Shaping a nanobody around a lysine on a GST C-terminal domain

A lysine projected from a helix in the middle of the site, offering a positive tip for polar partners and a hydrocarbon stem for nonpolar ones. It belonged to the target, a GST C-terminal domain-containing protein from Panagrolaimus davidi. All structures were computed, and every verdict on binding came from a prediction of interface quality, not from measurement.

Target sequence: MFALQSFGNEVREFFAVAAGRQEGDKAALFENQFKPAAERYLPAFQQALHASGSGYFVKSGISYIDFVVAENVDKLNGLLPEFFSKHPSLLKHSKSVLSLPELEKYLSSRPHSLV

Starting nanobody, numbered sequentially along the chain: QVQLQESGGGLVQAGGSLRLSCAASGSTSPPFFMGWYRQAPGKLRELVAAILLNGGPEYADSVKGRFTISRDNAKNTVYLQMNSLKAEDTAVYYCNADELGPRRSYEYWGQGTQVTVSS

Predicted structure:
Amino acid sequence: MFALQSFGNEVREFFAVAAGRQEGDKAALFENQFKPAAERYLPAFQQALHASGSGYFVKSGISYIDFVVAENVDKLNGLLPEFFSKHPSLLKHSKSVLSLPELEKYLSSRPHSLV
Amino acid sequence: QVQLQESGGGLVQAGGSLRLSCAASGSTSPPFFMGWYRQAPGKLRELVAAILLNGGPEYADSVKGRFTISRDNAKNTVYLQMNSLKAEDTAVYYCNADELGPRRSYEYWGQGTQVTVSS
Repeated sequence: MFALQSFGNEVREFFAVAAGRQEGDKAALFENQFKPAAERYLPAFQQALHASGSGYFVKSGISYIDFVVAENVDKLNGLLPEFFSKHPSLLKHSKSVLSLPELEKYLSSRPHSLV
Repeated sequence: QVQLQESGGGLVQAGGSLRLSCAASGSTSPPFFMGWYRQAPGKLRELVAAILLNGGPEYADSVKGRFTISRDNAKNTVYLQMNSLKAEDTAVYYCNADELGPRRSYEYWGQGTQVTVSS
């Protein structure tokens, strides 16, 4: 929950440069900003996903956080496909959630994408 | 429709090995995700290992170094090599696969195979 916001904040400059919204040294930002943060945060997201027992981040089923995580994983996978090839369960979750009919409601109502 | 056929379960002594197989049929393209989950009595189903069509594996912490997942894309088959088995590994093991369609992904499960580790 706040871990997703903290991760986004730690890697914000990398995302901006990789997406072409800002000039910068993408390779340096990957090695010095993105990679260290991902090594701390992604295992925690994987563990939270598995510990819930529902296939979603909350034990009771799908919630808003699933759409936020799924959208951001999808965008990051577009930028870094080889990196996310090492995270099957996060990609499976992302593809599954983004396939749901409820996605259209989320996209029309969300305030702003983190990426 | 994709159908998943598991094999290789059974009874084994602690410290022993088993190799699970899961063949996916009825698909025109390899599933993008294949994996193994397990469920012991009174516990939630948990991921054991997973592998993408063109990616590296993911393992639960409890099996790292002992279990190896692999896949043969020509046979649409995923394998789980289970070494140094412990009593805690006793569970029903389920094969899981996800297929990407044009508009959505589709998830499939096998019926499960029992693995029992005796001390």

The lysine, Lys92, initially formed salt bridges with the binder's Asp98 and Glu107 and a hydrogen bond with Asn96, all in CDR3. Phe32 and Phe33 of CDR1 lay against it, while CDR2 met the target around Ser85 and Pro88.

The first mutant, E58L with D98W, ranked far lower than the start. The binder's Glu58, in CDR2, had hydrogen-bonded to the target's His50 and Ser89, which a leucine side chain cannot do, and tryptophan removed Asp98's salt bridge. No reliable binding mode emerged, and either substitution could have been responsible.

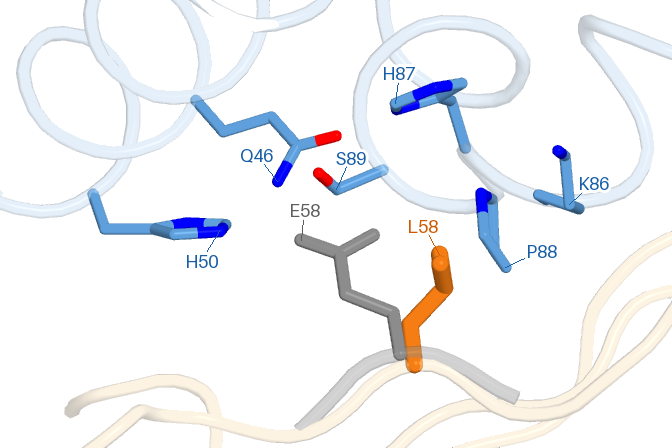
E58L on the earlier pose near His50 and Ser89, with the old side chain gray, the new one orange and target residues blue. Throughout, dashed lines are the polar contacts of just the one model drawn; a bond that most other predictions lack is treated as absent in the text.

F33Y with D98L ranked higher and became the best design so far. Tyr33 kept phenylalanine's contacts with the target's Pro88 and Lys92, and Leu98 lay against Lys92 without the salt bridge. The binder's framework residue Tyr37 gained a hydrogen bond to that lysine, while Phe32 lost contact with it. Leucine may have suited the lysine's stem while other residues satisfied its tip, although neither substitution was tested alone.

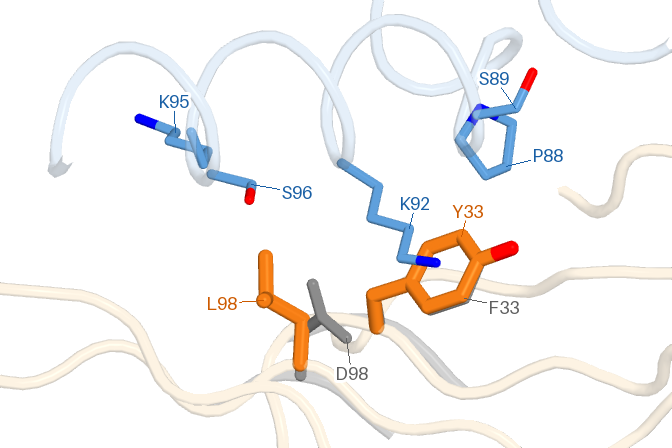
F33Y and D98L beside the target's Pro88, Lys92 and Lys95.

Adding G55N and E107Y gave a far lower rank. Gly55, in CDR2, had only grazed the target's Ser85, but Glu107 had supplied the remaining salt bridge to Lys92. The mutant could not be placed with confidence, plausibly because the lysine had lost its charged partner, though replacing a flexible glycine may also have mattered.

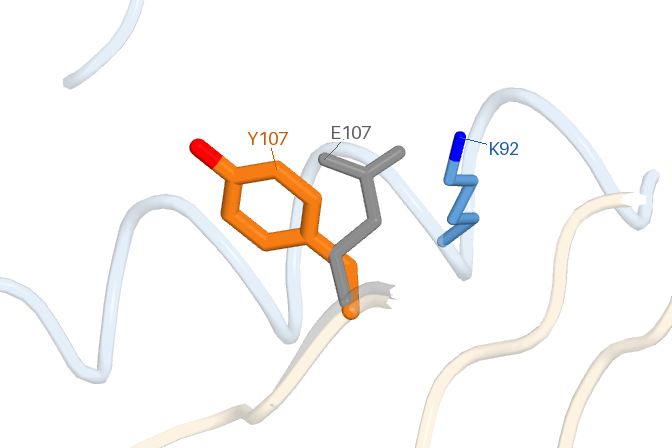
E107Y on the earlier pose, beside the target's Lys92.

P57T with E99I ranked higher, and both were carried forward in the new best design so far. Thr57 in CDR2, like the proline, only brushed the target near Lys86 and Pro88, and CDR3 position 99 made no lasting contact before or after. Elsewhere, the binder's Asn54 gained a hydrogen bond to Ser85 as Gly56 lost its backbone bond there, Glu58 reached Gln46, and Ser105 bonded to the backbone of Lys95. The benefit was probably indirect, through resettling of the loops.

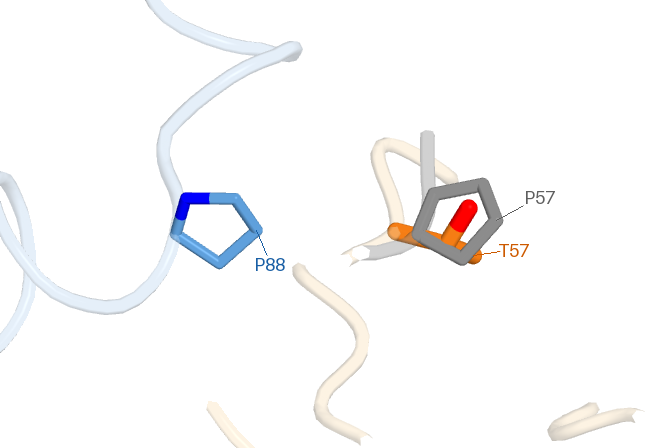
P57T beside the target's Pro88.

The mutant carrying Y33V and L52I fell far below this design. The binder's Tyr33 and Leu52 had both rested against the target's Pro88, and Leu52 also against Ser85. No dependable complex was predicted. Valine lacks the ring's reach and isoleucine branches closer to the backbone, so nonpolar character alone was apparently insufficient.

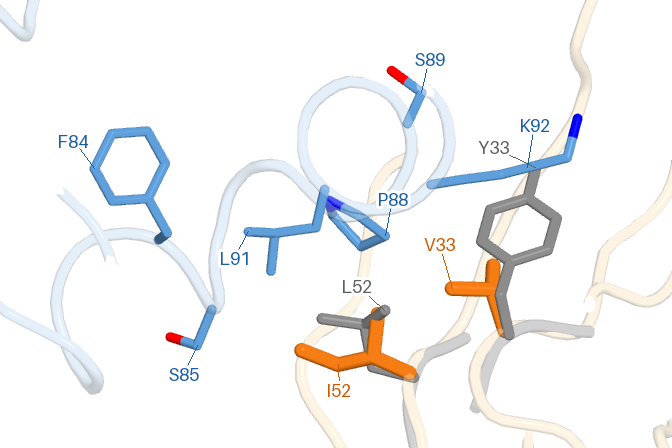
L52I and Y33V near the target's Ser85, Pro88 and Lys92.

L52Y with R104F also ranked far lower. The nanobody adopted another orientation, with Tyr52 against the target's Lys95 instead of Ser85 and Pro88. In CDR3, Arg104 had skimmed the target's Ser99, whereas Phe104 met its Ser54. A ring may have fitted poorly in Leu52's place, but the phenylalanine could also have driven the move.

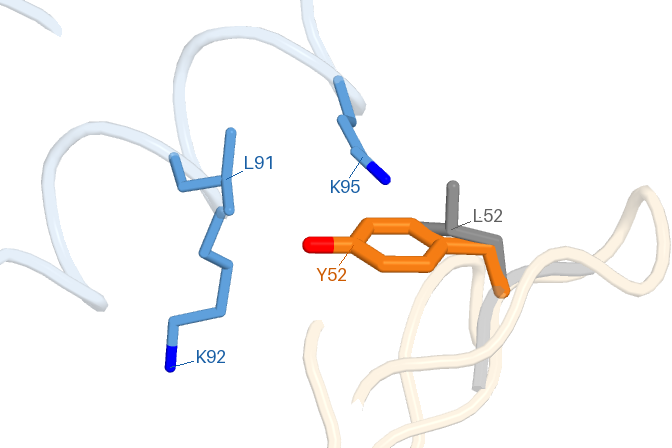
L52Y near the target's Leu91, Lys92 and Lys95, with the old binder laid onto the new pose.

A far lower rank followed G56L and T57V. Leu56 pressed against the target's Ser85, which glycine had only grazed, and Val57 retained just a light touch on Pro88. The binder's Leu44 gained contact with the target's Gly53, but Leu52 left Ser85 and the Tyr37 bond to Lys92 disappeared. Added bulk in CDR2 may have tilted the nanobody.

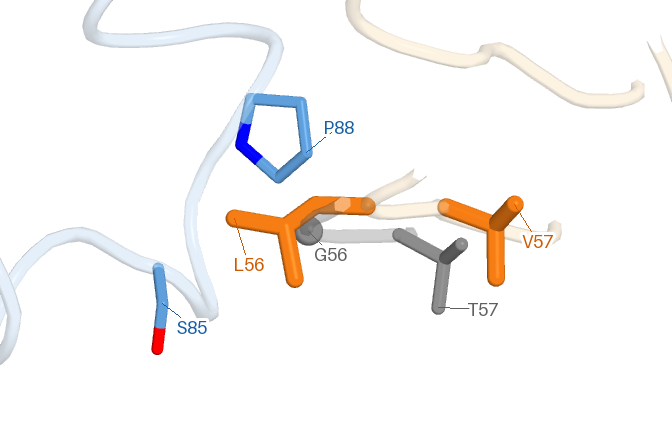
G56L and T57V beside the target's Ser85 and Pro88.

Y33D with E58R ranked far lower and yielded no trustworthy complex. Aspartate put a small charged group where the ring had covered the target's Pro88. Arginine replaced a hydrogen-bond acceptor with a longer, positive donor, probably a poor match for Glu58's partners on the target, Gln46, His50 and Ser89.

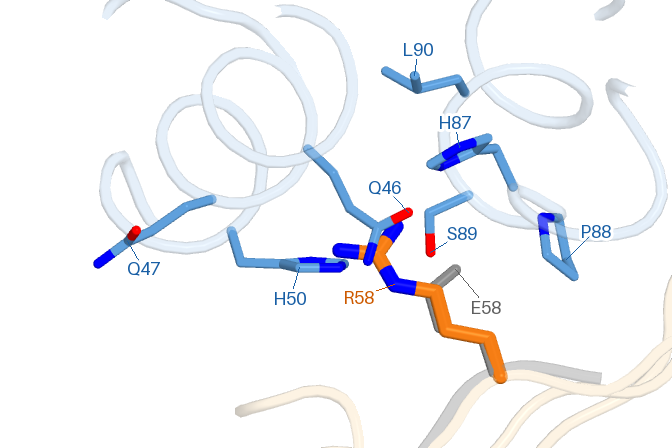
E58R on the earlier pose, near the target's Gln46, His50 and Ser89.

Combining Y33L and L52F likewise sent the design far down the ranking. This effectively exchanged the aromatic and aliphatic side chains over the target's Pro88, and the predicted placement became unreliable. The shape at each position seemed to matter more than their combined nonpolar bulk.

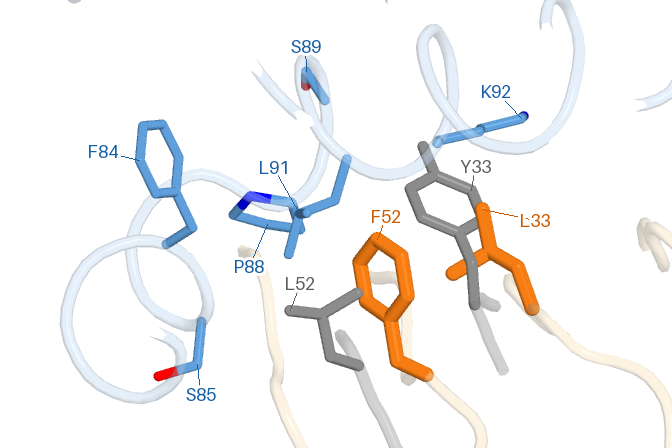
L52F and Y33L near the target's Ser85, Pro88 and Lys92.

E58M with L98Q ranked far lower. The nanobody left its site, with Met58 lying against the target's Arg40 and Gln98 hydrogen-bonding to its Ser6. Methionine approximates glutamate's length without its carboxylate, and glutamine is more polar than the leucine that had flanked Lys92, so either could have weakened the original arrangement.

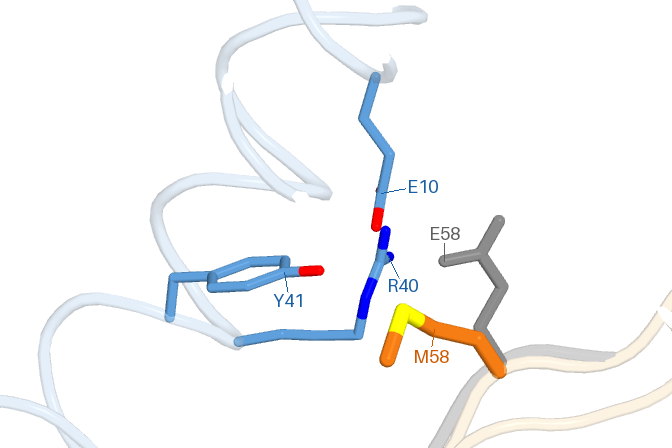
E58M near the target's Glu10, Arg40 and Tyr41, with the old binder laid onto the new pose.

For G56I with L98I, the rank was again far lower. Ile98 still touched the target's Lys92 and Ile56 leaned on Ser85, but the binder's Tyr37 and Asn54 lost their hydrogen bonds to those residues. Ser105 traded its bond to the Lys95 backbone for simple contact, while Arg104 bonded to the Ser99 backbone. As with G56L, Leu44 met the target's Gly53, suggesting a similar tilt caused by bulk at position 56.

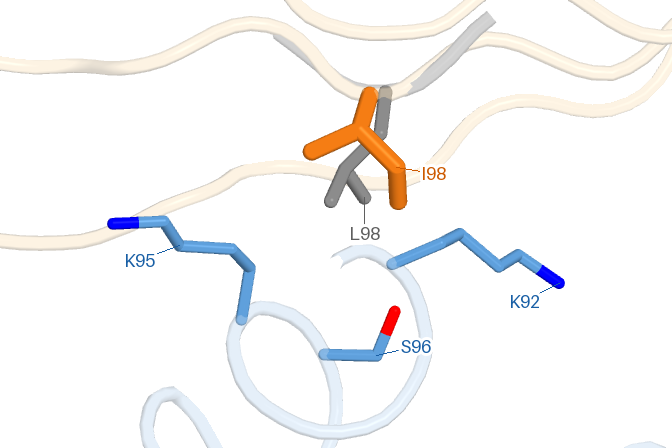
L98I beside the target's Lys92, Lys95 and Ser96.

E58R, this time with S105D, ranked far lower. Besides disrupting Glu58's bonds, the mutant lost the hydroxyl of Ser105, a CDR3 residue that had bonded to the target's Ser99 and the backbone of Lys95. Aspartate normally cannot donate a side-chain hydrogen bond to a backbone carbonyl. With no credible complex, the two effects could not be separated.

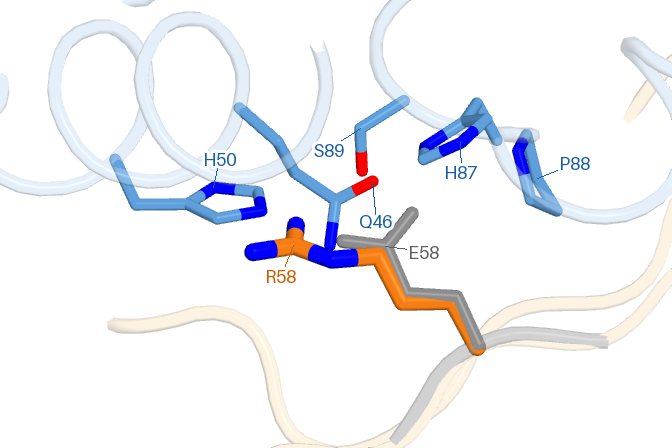
E58R on the earlier pose, beside the target's Gln46, His50, Pro88 and Ser89.

The pair Y33L and E58D ranked far lower, again without a settled binding mode. Aspartate kept the charge but was one carbon shorter, perhaps too short to span the target's Gln46, His50 and Ser89. The simultaneous loss of the ring over Pro88 left that explanation unproven.

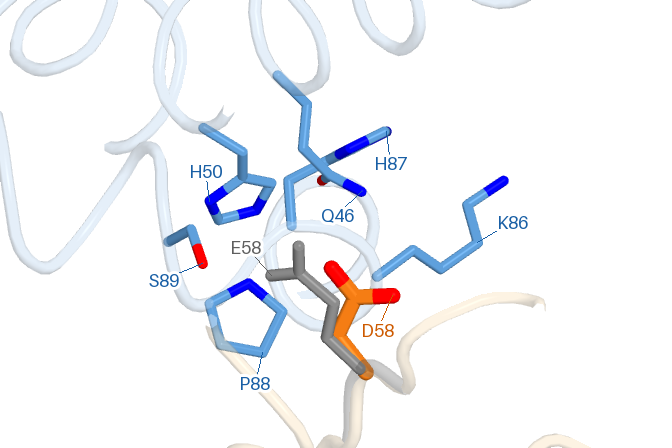
E58D on the earlier pose, near the target's Gln46, His50 and Ser89.

E58A with L98Y landed far below the best design so far. Alanine removed Glu58's side-chain hydrogen bonds, and tyrosine may have crowded the place Leu98 had occupied beside the target's Lys92. The complex was too uncertain to reveal new contacts.

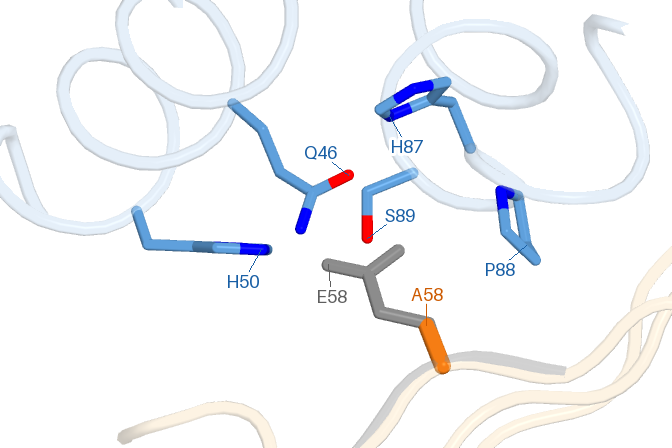
E58A on the earlier pose, near the target's Gln46, His50 and Ser89.

With F32K and Y33L, the design ranked far lower and had no convincing placement. Both CDR1 rings were gone, including Phe32, which had rested against the target's Leu91 and Lys95. The new lysine may also have been repelled by the target's Lys92 and Lys95.

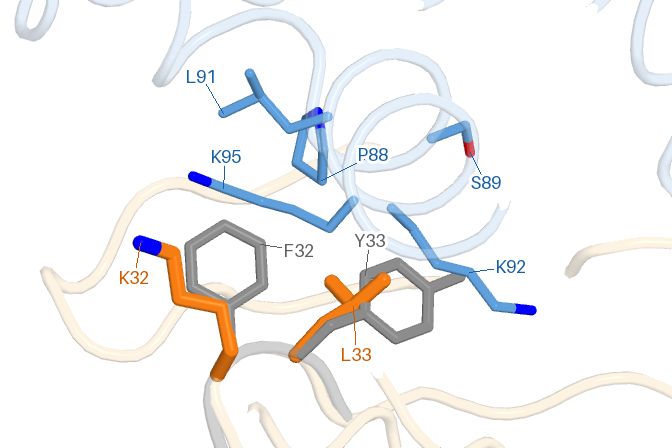
F32K and Y33L on the earlier pose, near the target's Pro88, Leu91, Lys92 and Lys95.

Y33D with L52Y ranked far lower too, leaving the binding mode unresolved. Both substitutions altered the cover over the target's Pro88. Aspartate might have paired with Lys92, but any such attraction apparently did not offset losing the ring or enlarging position 52.

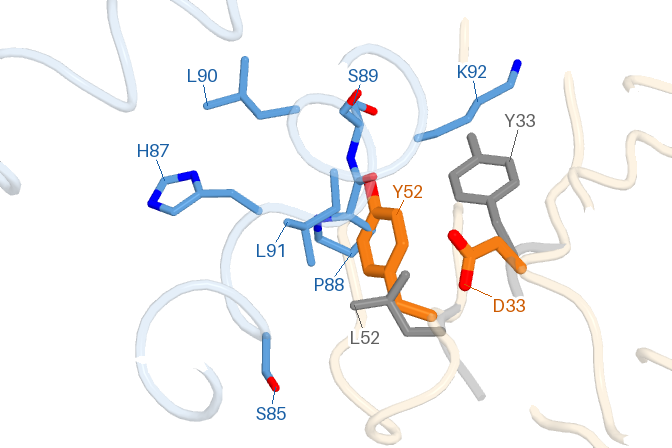
L52Y and Y33D on the earlier pose, near the target's Ser85, Pro88 and Lys92.

The best design overall carried F33Y, P57T, D98L and E99I. It ranked far higher than the start, and its interface was predicted with confidence.

Final sequence: QVQLQESGGGLVQAGGSLRLSCAASGSTSPPFYMGWYRQAPGKLRELVAAILLNGGTEYADSVKGRFTISRDNAKNTVYLQMNSLKAEDTAVYYCNALILGPRRSYEYWGQGTQVTVSS

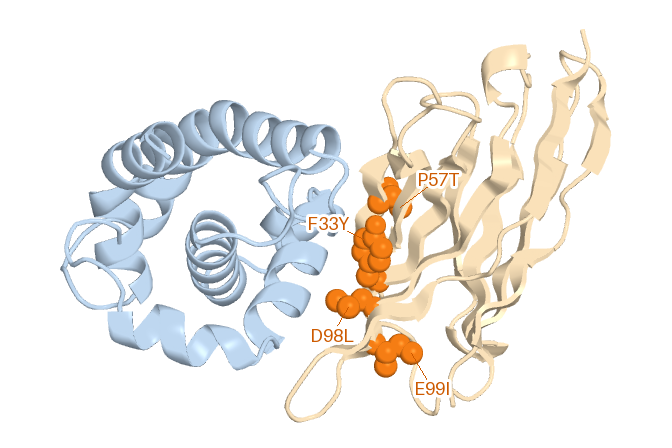
The final complex, with the target pale blue, the binder pale orange and side chains that differ from the start as orange spheres.

Because substitutions came in pairs, the preferences at single positions remained inferences. The predictions favored surrounding the target's Lys92 with the binder's Glu107, Asn96 and Tyr37 as polar partners and Leu98 as a nonpolar neighbor. They favored an aromatic ring at position 33 and leucine at 52 over the target's Pro88, with Phe32 and Leu100 against Lys95 and the framework's Leu47 against His50. Glutamate at 58 suited the target's Gln46, His50 and Ser89, while Asn54 and Ser105 supplied hydrogen bonds at the edges, and the best design had threonine at 57 and isoleucine at 99. The changes to avoid, by these predictions, were replacing Glu58 or Glu107, removing the ring at 33, reshaping Leu52 and putting a bulky side chain in place of Gly56.